# A nanobody on a polyketide cyclase: worked problems at the interface

The target is a polyketide cyclase from an unclassified Mycobacterium; the sequence shown may be one domain of it. The binder is a nanobody, a single antibody domain that makes contact through three loops, CDR1 to CDR3.

Target sequence: MPQVQVFADAHRSADSMWRELGGFHSIADWHPMITAASGEGEQPGAVRILETEDGLRWEERLTEYDPAQRIYRYEASLANLPIADFRGEFRIRPGGQHRSTAIWTAQFSVTDGDEKAASDAVRRFFRSGARAIERQYAMRPVAALRRRVRTLQRRL

Starting nanobody: QVQLQESGGGLVQAGGSLRLSCAASGYTSSLAVVGWYRQAPGKEREFVAAIKRLDVLNYADSVKGRFTISRDNAKNTVYLQMNSLKPEDTAVYYCAARLEGRPEIGYWGQGTQVTVSS

The two are predicted to dock like this:
């Protein structure tokens, strides 16, 4: 039974990260691979439909939403992939006052075809989101300061 | 309520450049995604570029490497820098925006004409 887990470290508190990323439908606002989305509701039973640039269509039903623990869980089906019994989780884990980790976890069965190809598709989607988070929230204050100093020096 | 106002369109020779602006006003803090669509005569409106949260940028394949989307949050303005323009880029360009947590486009500008002569 394949399991996929992807991490994204952030220089942000868990509460700040959850505020930005923790809405069930907010994934369409920031995830790089999503080209179209539909659905509404933030309670268990809500459905989100996500279309991605690699041609996949994700139909996901929210099963648990716990903002106090910064977790939501969902079930999914993917058109054109032989994946069944998909259980997914998105959570934000605190790592200190100004640090946190976003964590995607998925567990599923492969009913027919290449298990590695199915797992790679799921991992690619999670990693794309993780890279966007890491790029935005990694070491921003120090890197920005160094870039500004270099730019000033070059123009002088 | 949000209003979107495009500017910067015009007539330009092939190989030239234009910069489009989309100024947003009203309740702009709720906007999550701002982008550009275009519609040529007799064709369907098509996606061009968008800037999402986390500064995620998306481009249509037909404009990658030639167009650059950016924003100035202090001015509530999104820009489309269009370089190496081709006659095929001739269209009305529309600014479009989605509200936070809403998957459908909620607001459209009125459009600005871009005409690329050969």
């Amino acid at each position: 039974m394949p399991q996929v887990q992807v991490f994204a470290d952030a220089h942000r508190s868990a509460d700040s990260m959850w505020r930005e990323l923790g809405g069930f439908h907010s994934i369409a606002d920031w995830h790089p691979m999503i080209t179209a989305a539909s659905g509404e509701g933030e309670q268990p039973g809500a459905v989100r439909i996500l279309e991605t640039e690699d041609g996949l269509r994700w139909e996901e039903r929210l099963t648990e939403y716990d903002p106090a623990q910064r977790i939501y869980r969902y079930e999914a089906s993917l058109a054109n992939l032989p994946i069944a019994d998909f259980r997914g989780e998105f959570r934000i884990r605190p790592g200190g006052q100004h640090r946190s980790t976003a964590i995607w976890t998925a567990q599923f069965s492969v009913t027919d075809g290449d298990e590695k190809a199915a797992s790679d598709a799921v991992r690619r989607f999670f990693r794309s989101g993780a890279r966007a988070i890491e790029r935005q929230y990694a070491m921003r204050p120090v890197a920005a300061l160094r870039r500004r100093v270099r730019t000033l020096q070059r123009r002088l | 309520q949000v209003q979107l106002q495009e500017s910067g369109g015009g007539l330009v020779q092939a190989g030239g450049s234009l910069r489009l602006s989309c100024a947003a006003s009203g309740y702009t803090s709720s906007l999550a995604v701002v982008g550009w669509y275009r519609q040529a005569p007799g064709k369907e409106r098509e996606f061009v570029a968008a800037i999402k949260r986390l500064d995620v940028l998306n481009y249509a394949d037909s404009v990658k490497g030639r167009f650059t989307i950016s924003r100035d949050n202090a001015k509530n303005t999104v820009y489309l820098q269009m370089n190496s323009l081709k006659p095929e880029d001739t269209a009305v360009y529309y600014c479009a925006a989605r509200l936070e947590g809403r998957p459908e486009i909620g607001y459209w500008g009125q459009g600005t004409q871009v005409t690329v002569s050969s």

Residues are numbered sequentially along each chain. Every structure and every outcome below is computed, not measured, so each effect on binding is a prediction.

## The site

The target offers helical residues Glu20, Leu21, His25, Ala28, Asp29 and Trp30, a loop with His31, Pro32 and Ile34, strand residues Ala37 and Ser38, and further helical residues Ala132, Ile133, Gln136 and Tyr137.

In the starting nanobody, Ala32 and Val33 of CDR1 rest on Asp29. In CDR2, Lys52 and Arg53 cover Asp29 and Trp30, Leu54 sits among Trp30, Ala132, Ile133, Gln136 and Tyr137, and Val56 and Asn58 reach Pro32. In CDR3, Arg98 and Gly101 engage Asp29, while Pro103 lies against Ala37 and Ser38.

Each mutant below is compared with the running best, which at first is the starting nanobody.

## CDR2 and CDR3 together

Problem: A mutant combines R53Y, E100W and P103T. Arg53 forms a salt bridge with target Glu20, a backbone-to-backbone hydrogen bond with Asp29, and contacts with Asp29 and Trp30. Glu100 only grazes Asp29, and Pro103 touches Ala37 and Ser38. What happens when all three change?

Solution: The combination is predicted to be strongly deleterious, and the running best stays. The model finds no reliable placement for the mutant, so its new contacts cannot be read. Tyr53 cannot supply the positive charge that Arg53 offers Glu20, which may contribute, but the three mutations are not separated.

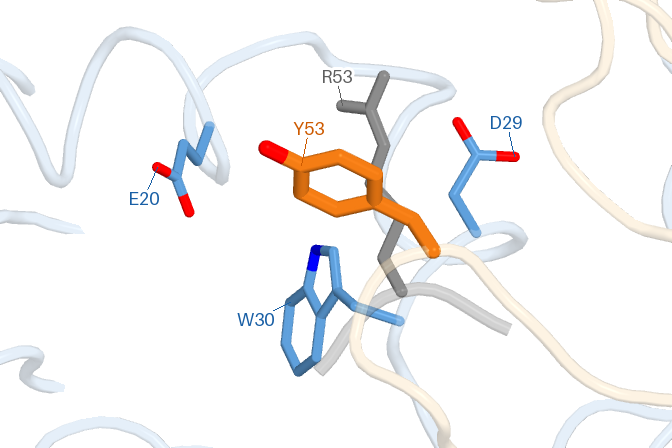
Close-up of R53Y with target residues Glu20, Asp29 and Trp30; the old side chain is gray, the new one orange and the target blue. The close-ups each come from a single predicted structure, whose polar contacts are dashed; a bond that most other predictions lack is treated as absent in the text.

## CDR2 and its neighbor in CDR1

Problem: K52V changes one residue. The Lys52 side chain hydrogen-bonds to the backbone of target His31 and Ile34 and lies against Asp29 and Trp30. Can valine stand in?

Solution: Predicted affinity decreases sharply, so Lys52 stays. No dependable pose emerges for the mutant. The likely reason is that valine has neither the charge nor the hydrogen-bonding group of lysine.

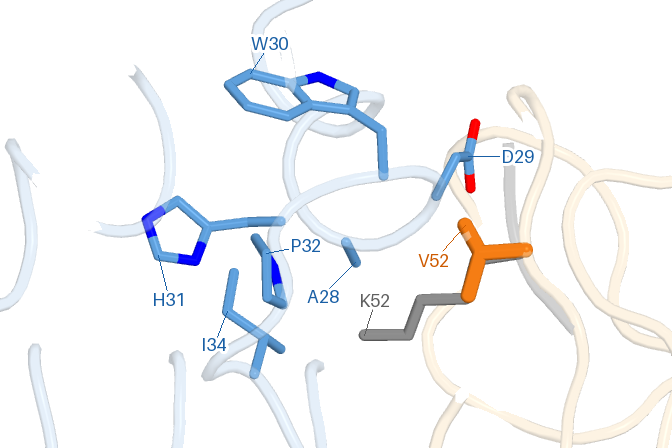
Close-up of K52V, laid onto the earlier design's pose, with target residues Ala28, Asp29, Trp30, His31, Pro32 and Ile34.

Problem: K52Q, V56D and N58I arrive together. Lys52 has the contacts just described, Val56 touches target Pro32, and the Asn58 side chain hydrogen-bonds to the Pro32 backbone. Does a polar residue at 52 fare better in this company?

Solution: The modelled interface deteriorates badly, and the mutant is set aside. Again the placement is too uncertain to show new contacts. Isoleucine cannot make Asn58's side-chain hydrogen bond, a plausible part of the loss, though no single mutation can be blamed.

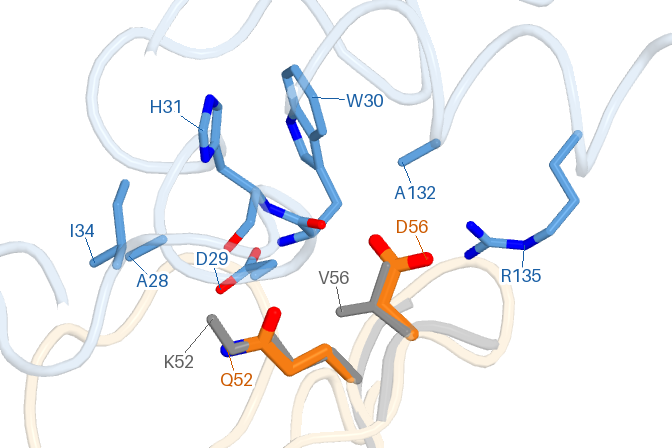
Close-up of K52Q and V56D, laid onto the earlier design's pose, with target residues Ala28, Asp29, Trp30, His31, Ile34, Ala132 and Arg135.

Problem: L57T alters a CDR2 residue that has no lasting contact with the target. Should it matter?

Solution: It is computed to be unfavorable, a plain loss, and Leu57 is kept. Thr57 makes no lasting target contact either. Elsewhere, Lys52 gains a hydrogen bond to the Ala28 backbone while Val33 loses its contact with Asp29. These mixed shifts do not clearly explain the result; perhaps the smaller, more polar threonine supports the loop less well.

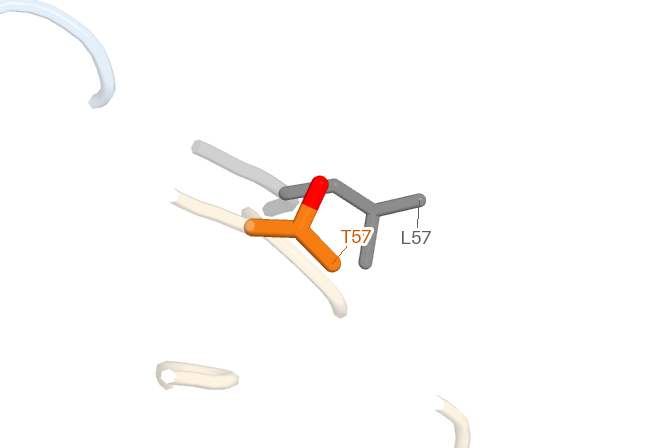
Close-up of L57T; no target residue is close enough to be drawn.

Problem: V34T in CDR1 joins R53L and D55N in CDR2. Val34 has no lasting target contact, Arg53 holds Glu20, Asp29 and Trp30 as before, and Asp55 is only marginally in touch with Gln136. What does the trio do?

Solution: The trio is predicted to be beneficial, and it becomes the running best. Leu53 gives up the salt bridge with Glu20 but keeps the backbone hydrogen bond with Asp29 and the contacts with Asp29 and Trp30. Asn55 now hydrogen-bonds to Gln136, and Leu54 also reaches Leu21. The new polar pairing at Gln136 may help, but the credit belongs to the trio as a whole.

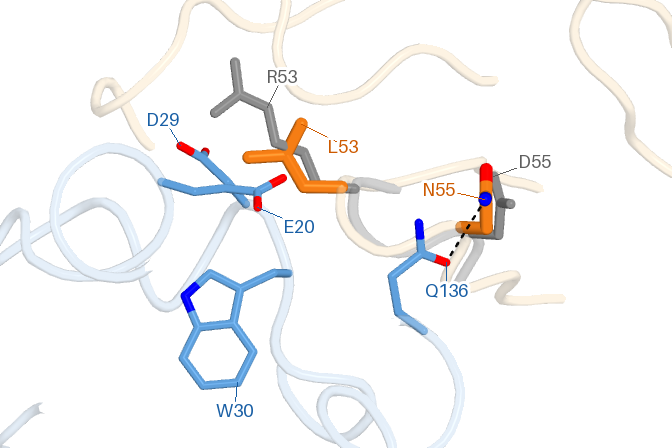
Close-up of R53L and D55N with target residues Glu20, Asp29, Trp30 and Gln136.

## Leu54, Lys52 and Asn58

Problem: L54I, L99N and G101L are combined. Leu54 is surrounded by target Leu21, Trp30, Ala132, Ile133, Gln136 and Tyr137. Leu99 has only a marginal contact with Asp29, and Gly101 gives Asp29 a hydrogen bond from its backbone. Is this a gentle change?

Solution: Predicted affinity decreases greatly, and the running best is unchanged. The model offers no trustworthy pose. Replacing glycine with bulky leucine at 101 could crowd the contact with Asp29, but the separate contributions remain unknown.

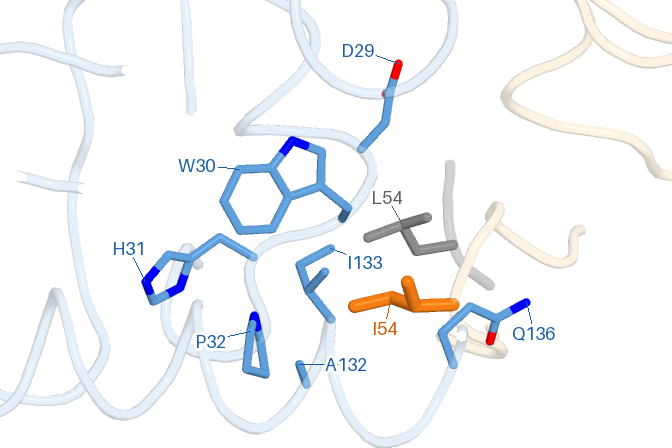
Close-up of L54I with target residues Asp29, Trp30, His31, Pro32, Ala132, Ile133 and Gln136.

Problem: K52N tests position 52 alone, now in the improved background. Lys52 still bonds to the His31 and Ile34 backbone and covers Asp29 and Trp30. Is a shorter polar side chain enough?

Solution: No; the mutation is predicted to be strongly deleterious, and Lys52 remains. The new contacts cannot be resolved. Asparagine can hydrogen-bond, but it is shorter than lysine and uncharged, which probably costs it lysine's reach and its attraction to Asp29.

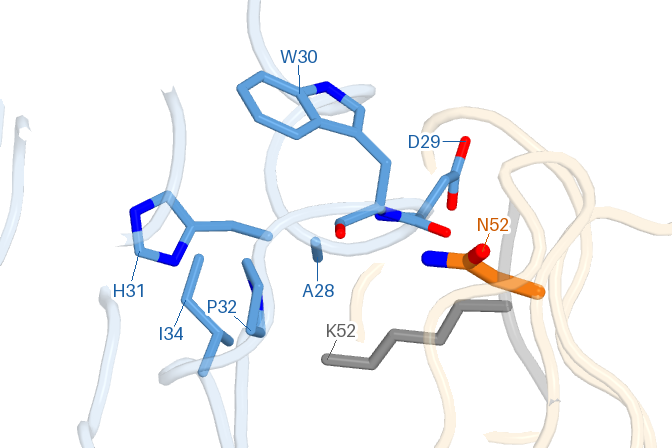
Close-up of K52N, laid onto the earlier design's pose, with target residues Ala28, Asp29, Trp30, His31, Pro32 and Ile34.

Problem: N58H swaps one polar side chain for another. Asn58 hydrogen-bonds through its side chain to the Pro32 backbone. Can histidine do the same job?

Solution: The mutation is predicted to be neutral, and the running best keeps Asn58. His58 preserves the hydrogen bond to Pro32, which probably accounts for the tolerance. Lys52 also gains a bond to the Ala28 backbone, without a visible benefit overall.

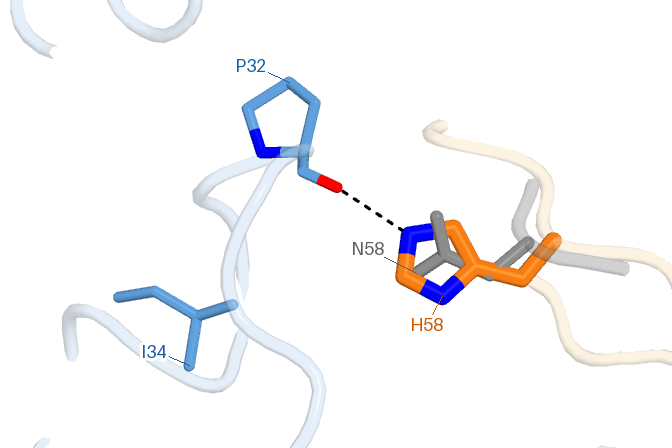
Close-up of N58H with target residues Pro32 and Ile34.

## The CDR3 side, with a return to Leu54

Problem: P103M replaces the proline that touches target Ala37 and Ser38. Would a longer, flexible side chain find more to hold?

Solution: It does find more, yet the modelled interface deteriorates, and Pro103 stays. Met103 keeps Ala37 and Ser38 and adds His25 and Ala28. Contacts alone therefore do not explain the loss; one possibility is that flexible methionine pays a cost for being held in place that rigid proline avoids.

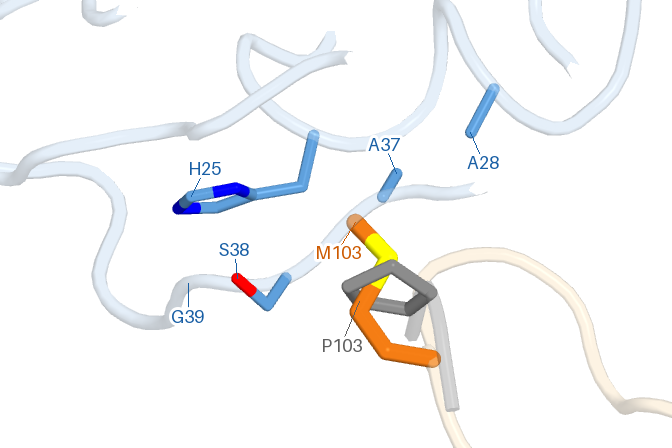
Close-up of P103M with target residues His25, Ala28, Ala37, Ser38 and Gly39.

Problem: R98L removes an arginine that forms a salt bridge with Asp29 and whose side chain hydrogen-bonds to the Ala28 backbone. Can a greasy residue compensate?

Solution: The mutation is computed to be highly unfavorable, so Arg98 is retained. No reliable pose is found. Leucine can form neither the salt bridge nor the hydrogen bond, a likely reason for the loss.

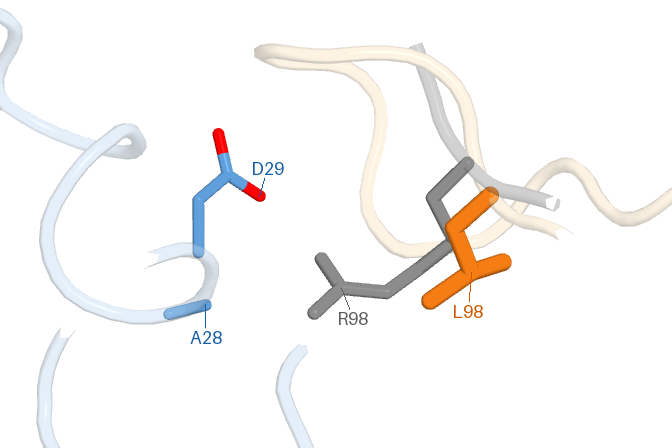
Close-up of R98L with target residues Ala28 and Asp29.

Problem: G101S makes a small addition at a residue whose backbone hydrogen-bonds to Asp29. Does the extra side chain help?

Solution: Predicted affinity decreases, and Gly101 stays. Ser101 keeps the backbone bond to Asp29 and adds a contact with His25, so the listed contacts give no explanation for the decline.

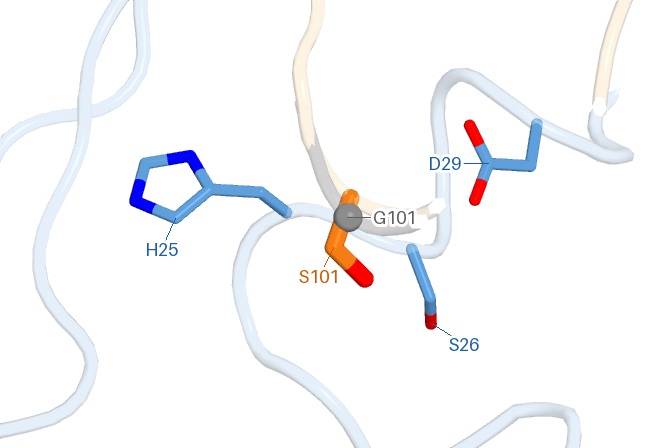
Close-up of G101S with target residues His25, Ser26 and Asp29.

Problem: L54Q, P103F and E104Y come as a set. Leu54 sits among its mostly nonpolar target neighbors, Pro103 touches Ala37 and Ser38, and Glu104 just brushes Ala37, Ser38 and Gly39. What follows from a polar residue at 54 and two aromatic ones in CDR3?

Solution: The set is predicted to be strongly deleterious, and none of it is carried forward. The mutant's placement is not dependable. Putting polar glutamine in a largely nonpolar setting is a plausible burden, but the effects of the three mutations cannot be told apart.

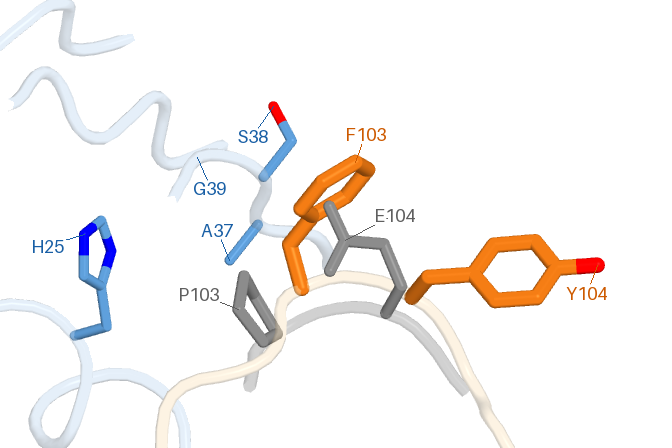
Close-up of P103F and E104Y, laid onto the earlier design's pose, with target residues His25, Ala37, Ser38 and Gly39.

Problem: R102Q changes a CDR3 residue with no lasting target contact. Is the position free to vary?

Solution: Apparently not: the mutation is predicted to be deleterious, and Arg102 is kept. Gln102 has no lasting target contact either, so the interface does not show why.

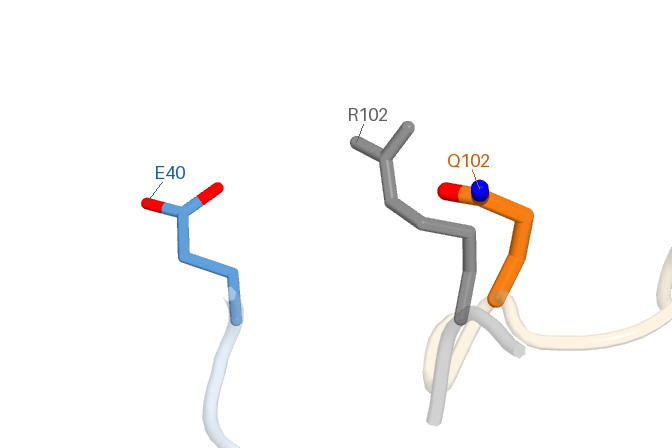
Close-up of R102Q with target residue Glu40.

## Where CDR2 and CDR3 meet Asp29 and Glu20

Problem: L53R and N55D restore the starting residues at two positions, and I105P is added. Leu53 holds Asp29 and Trp30, Asn55 hydrogen-bonds to Gln136, and Ile105 has no lasting target contact. Is this a simple step back?

Solution: The modelled interface deteriorates severely, and the running best stands. Arg53 keeps the Asp29 and Trp30 contacts but does not regain the salt bridge with Glu20. Asp55 loses the hydrogen bond to Gln136, and Pro103 loses Ala37 and Ser38. Proline restricts the backbone, so I105P may disturb CDR3, though the mutations are not tested apart.

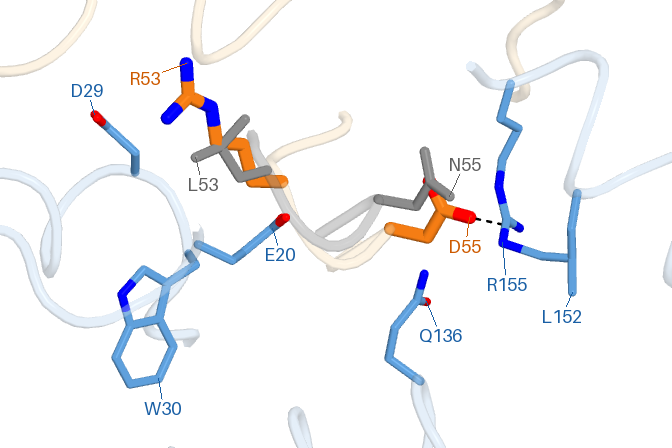
Close-up of L53R and N55D with target residues Glu20, Asp29, Trp30, Gln136, Leu152 and Arg155.

Problem: E100R reverses the charge of a residue that just grazes Asp29. With Leu53 in place, target Glu20 has no salt-bridge partner. What does an arginine at 100 do?

Solution: The mutation is predicted to be beneficial, and it joins the running best. Arg100 forms a salt bridge with Glu20, while Leu54 loses its contact with Leu21. The likely reason is charge: a positive side chain suits this acidic patch better than a negative one.

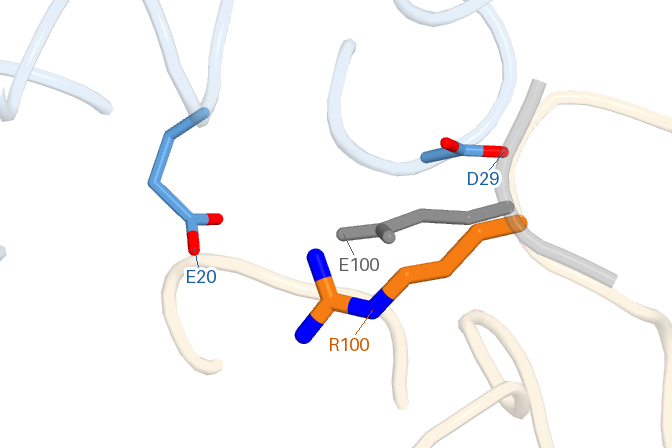
Close-up of E100R with target residues Glu20 and Asp29.

Problem: K52N returns, now with Arg100 present. Lys52 has its usual bonds to the His31 and Ile34 backbone and its contacts with Asp29 and Trp30. Does the new background rescue asparagine?

Solution: It does not; predicted affinity decreases greatly, and Lys52 stays. This time the contacts can be read: Asn52 hydrogen-bonds to the Trp30 backbone and touches Trp30, but loses Asp29, His31 and Ile34. The shorter, uncharged side chain probably cannot replace lysine's reach and charge.

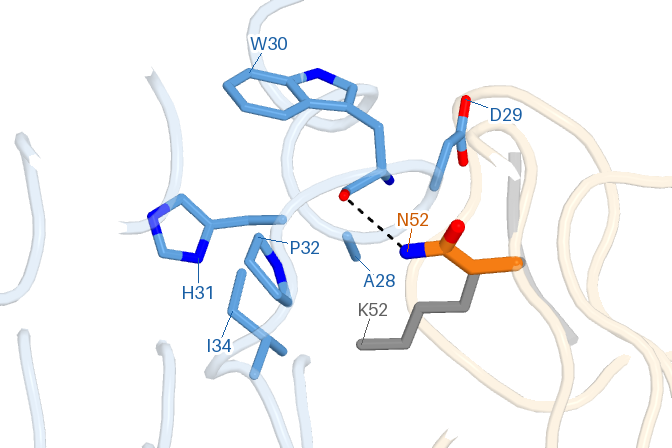
Close-up of K52N with target residues Ala28, Asp29, Trp30, His31, Pro32 and Ile34.

## The final design and what the target wants

The overall best is the E100R design, which carries V34T, R53L, D55N and E100R. It is predicted to be far better than the start, with moderate confidence in its modelled interface.

Final nanobody: QVQLQESGGGLVQAGGSLRLSCAASGYTSSLAVTGWYRQAPGKEREFVAAIKLLNVLNYADSVKGRFTISRDNAKNTVYLQMNSLKPEDTAVYYCAARLRGRPEIGYWGQGTQVTVSS

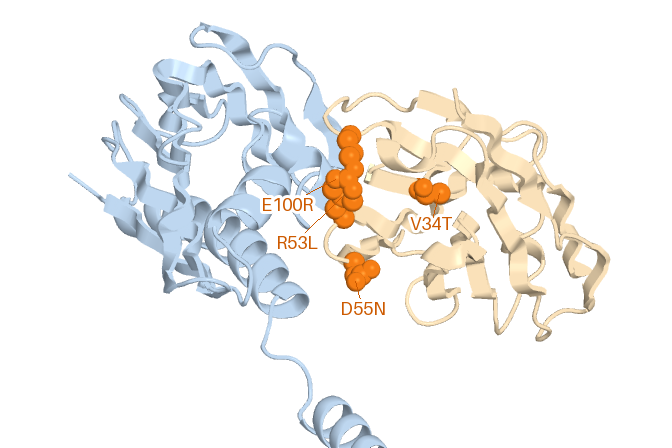
The whole final complex, with the target pale blue, the binder pale orange and the side chains that differ from the start as orange spheres.

The predictions favor positive side chains around the target's acidic residues. Lys52 is the clearest case: valine and asparagine each fail alone, and glutamine fails in a combination. Arg98 pairs with Asp29, and leucine there is strongly unfavorable. Arg100 pairs with Glu20 and improves on glutamate.

Position 54 calls for a nonpolar side chain among Trp30, Ala132 and Ile133. Leucine serves throughout; isoleucine and glutamine appear only in failed combinations, so their own effects are uncertain. Leu53 and Asn55 belong to a favorable trio, with Asn55 bonding to Gln136, but their separate shares are unknown. At 58, a side chain that can hydrogen-bond to the Pro32 backbone is favored, and asparagine and histidine do about equally well.

In CDR3, the predictions favor keeping Gly101 and Pro103, since serine and methionine lower predicted affinity even while adding contacts. Leu57 and Arg102 also merit keeping, although neither has a lasting target contact. What to avoid, then, is losing positive charge at 52 or 98, and assuming that more contacts mean a better binder or that a residue without contacts is free to change.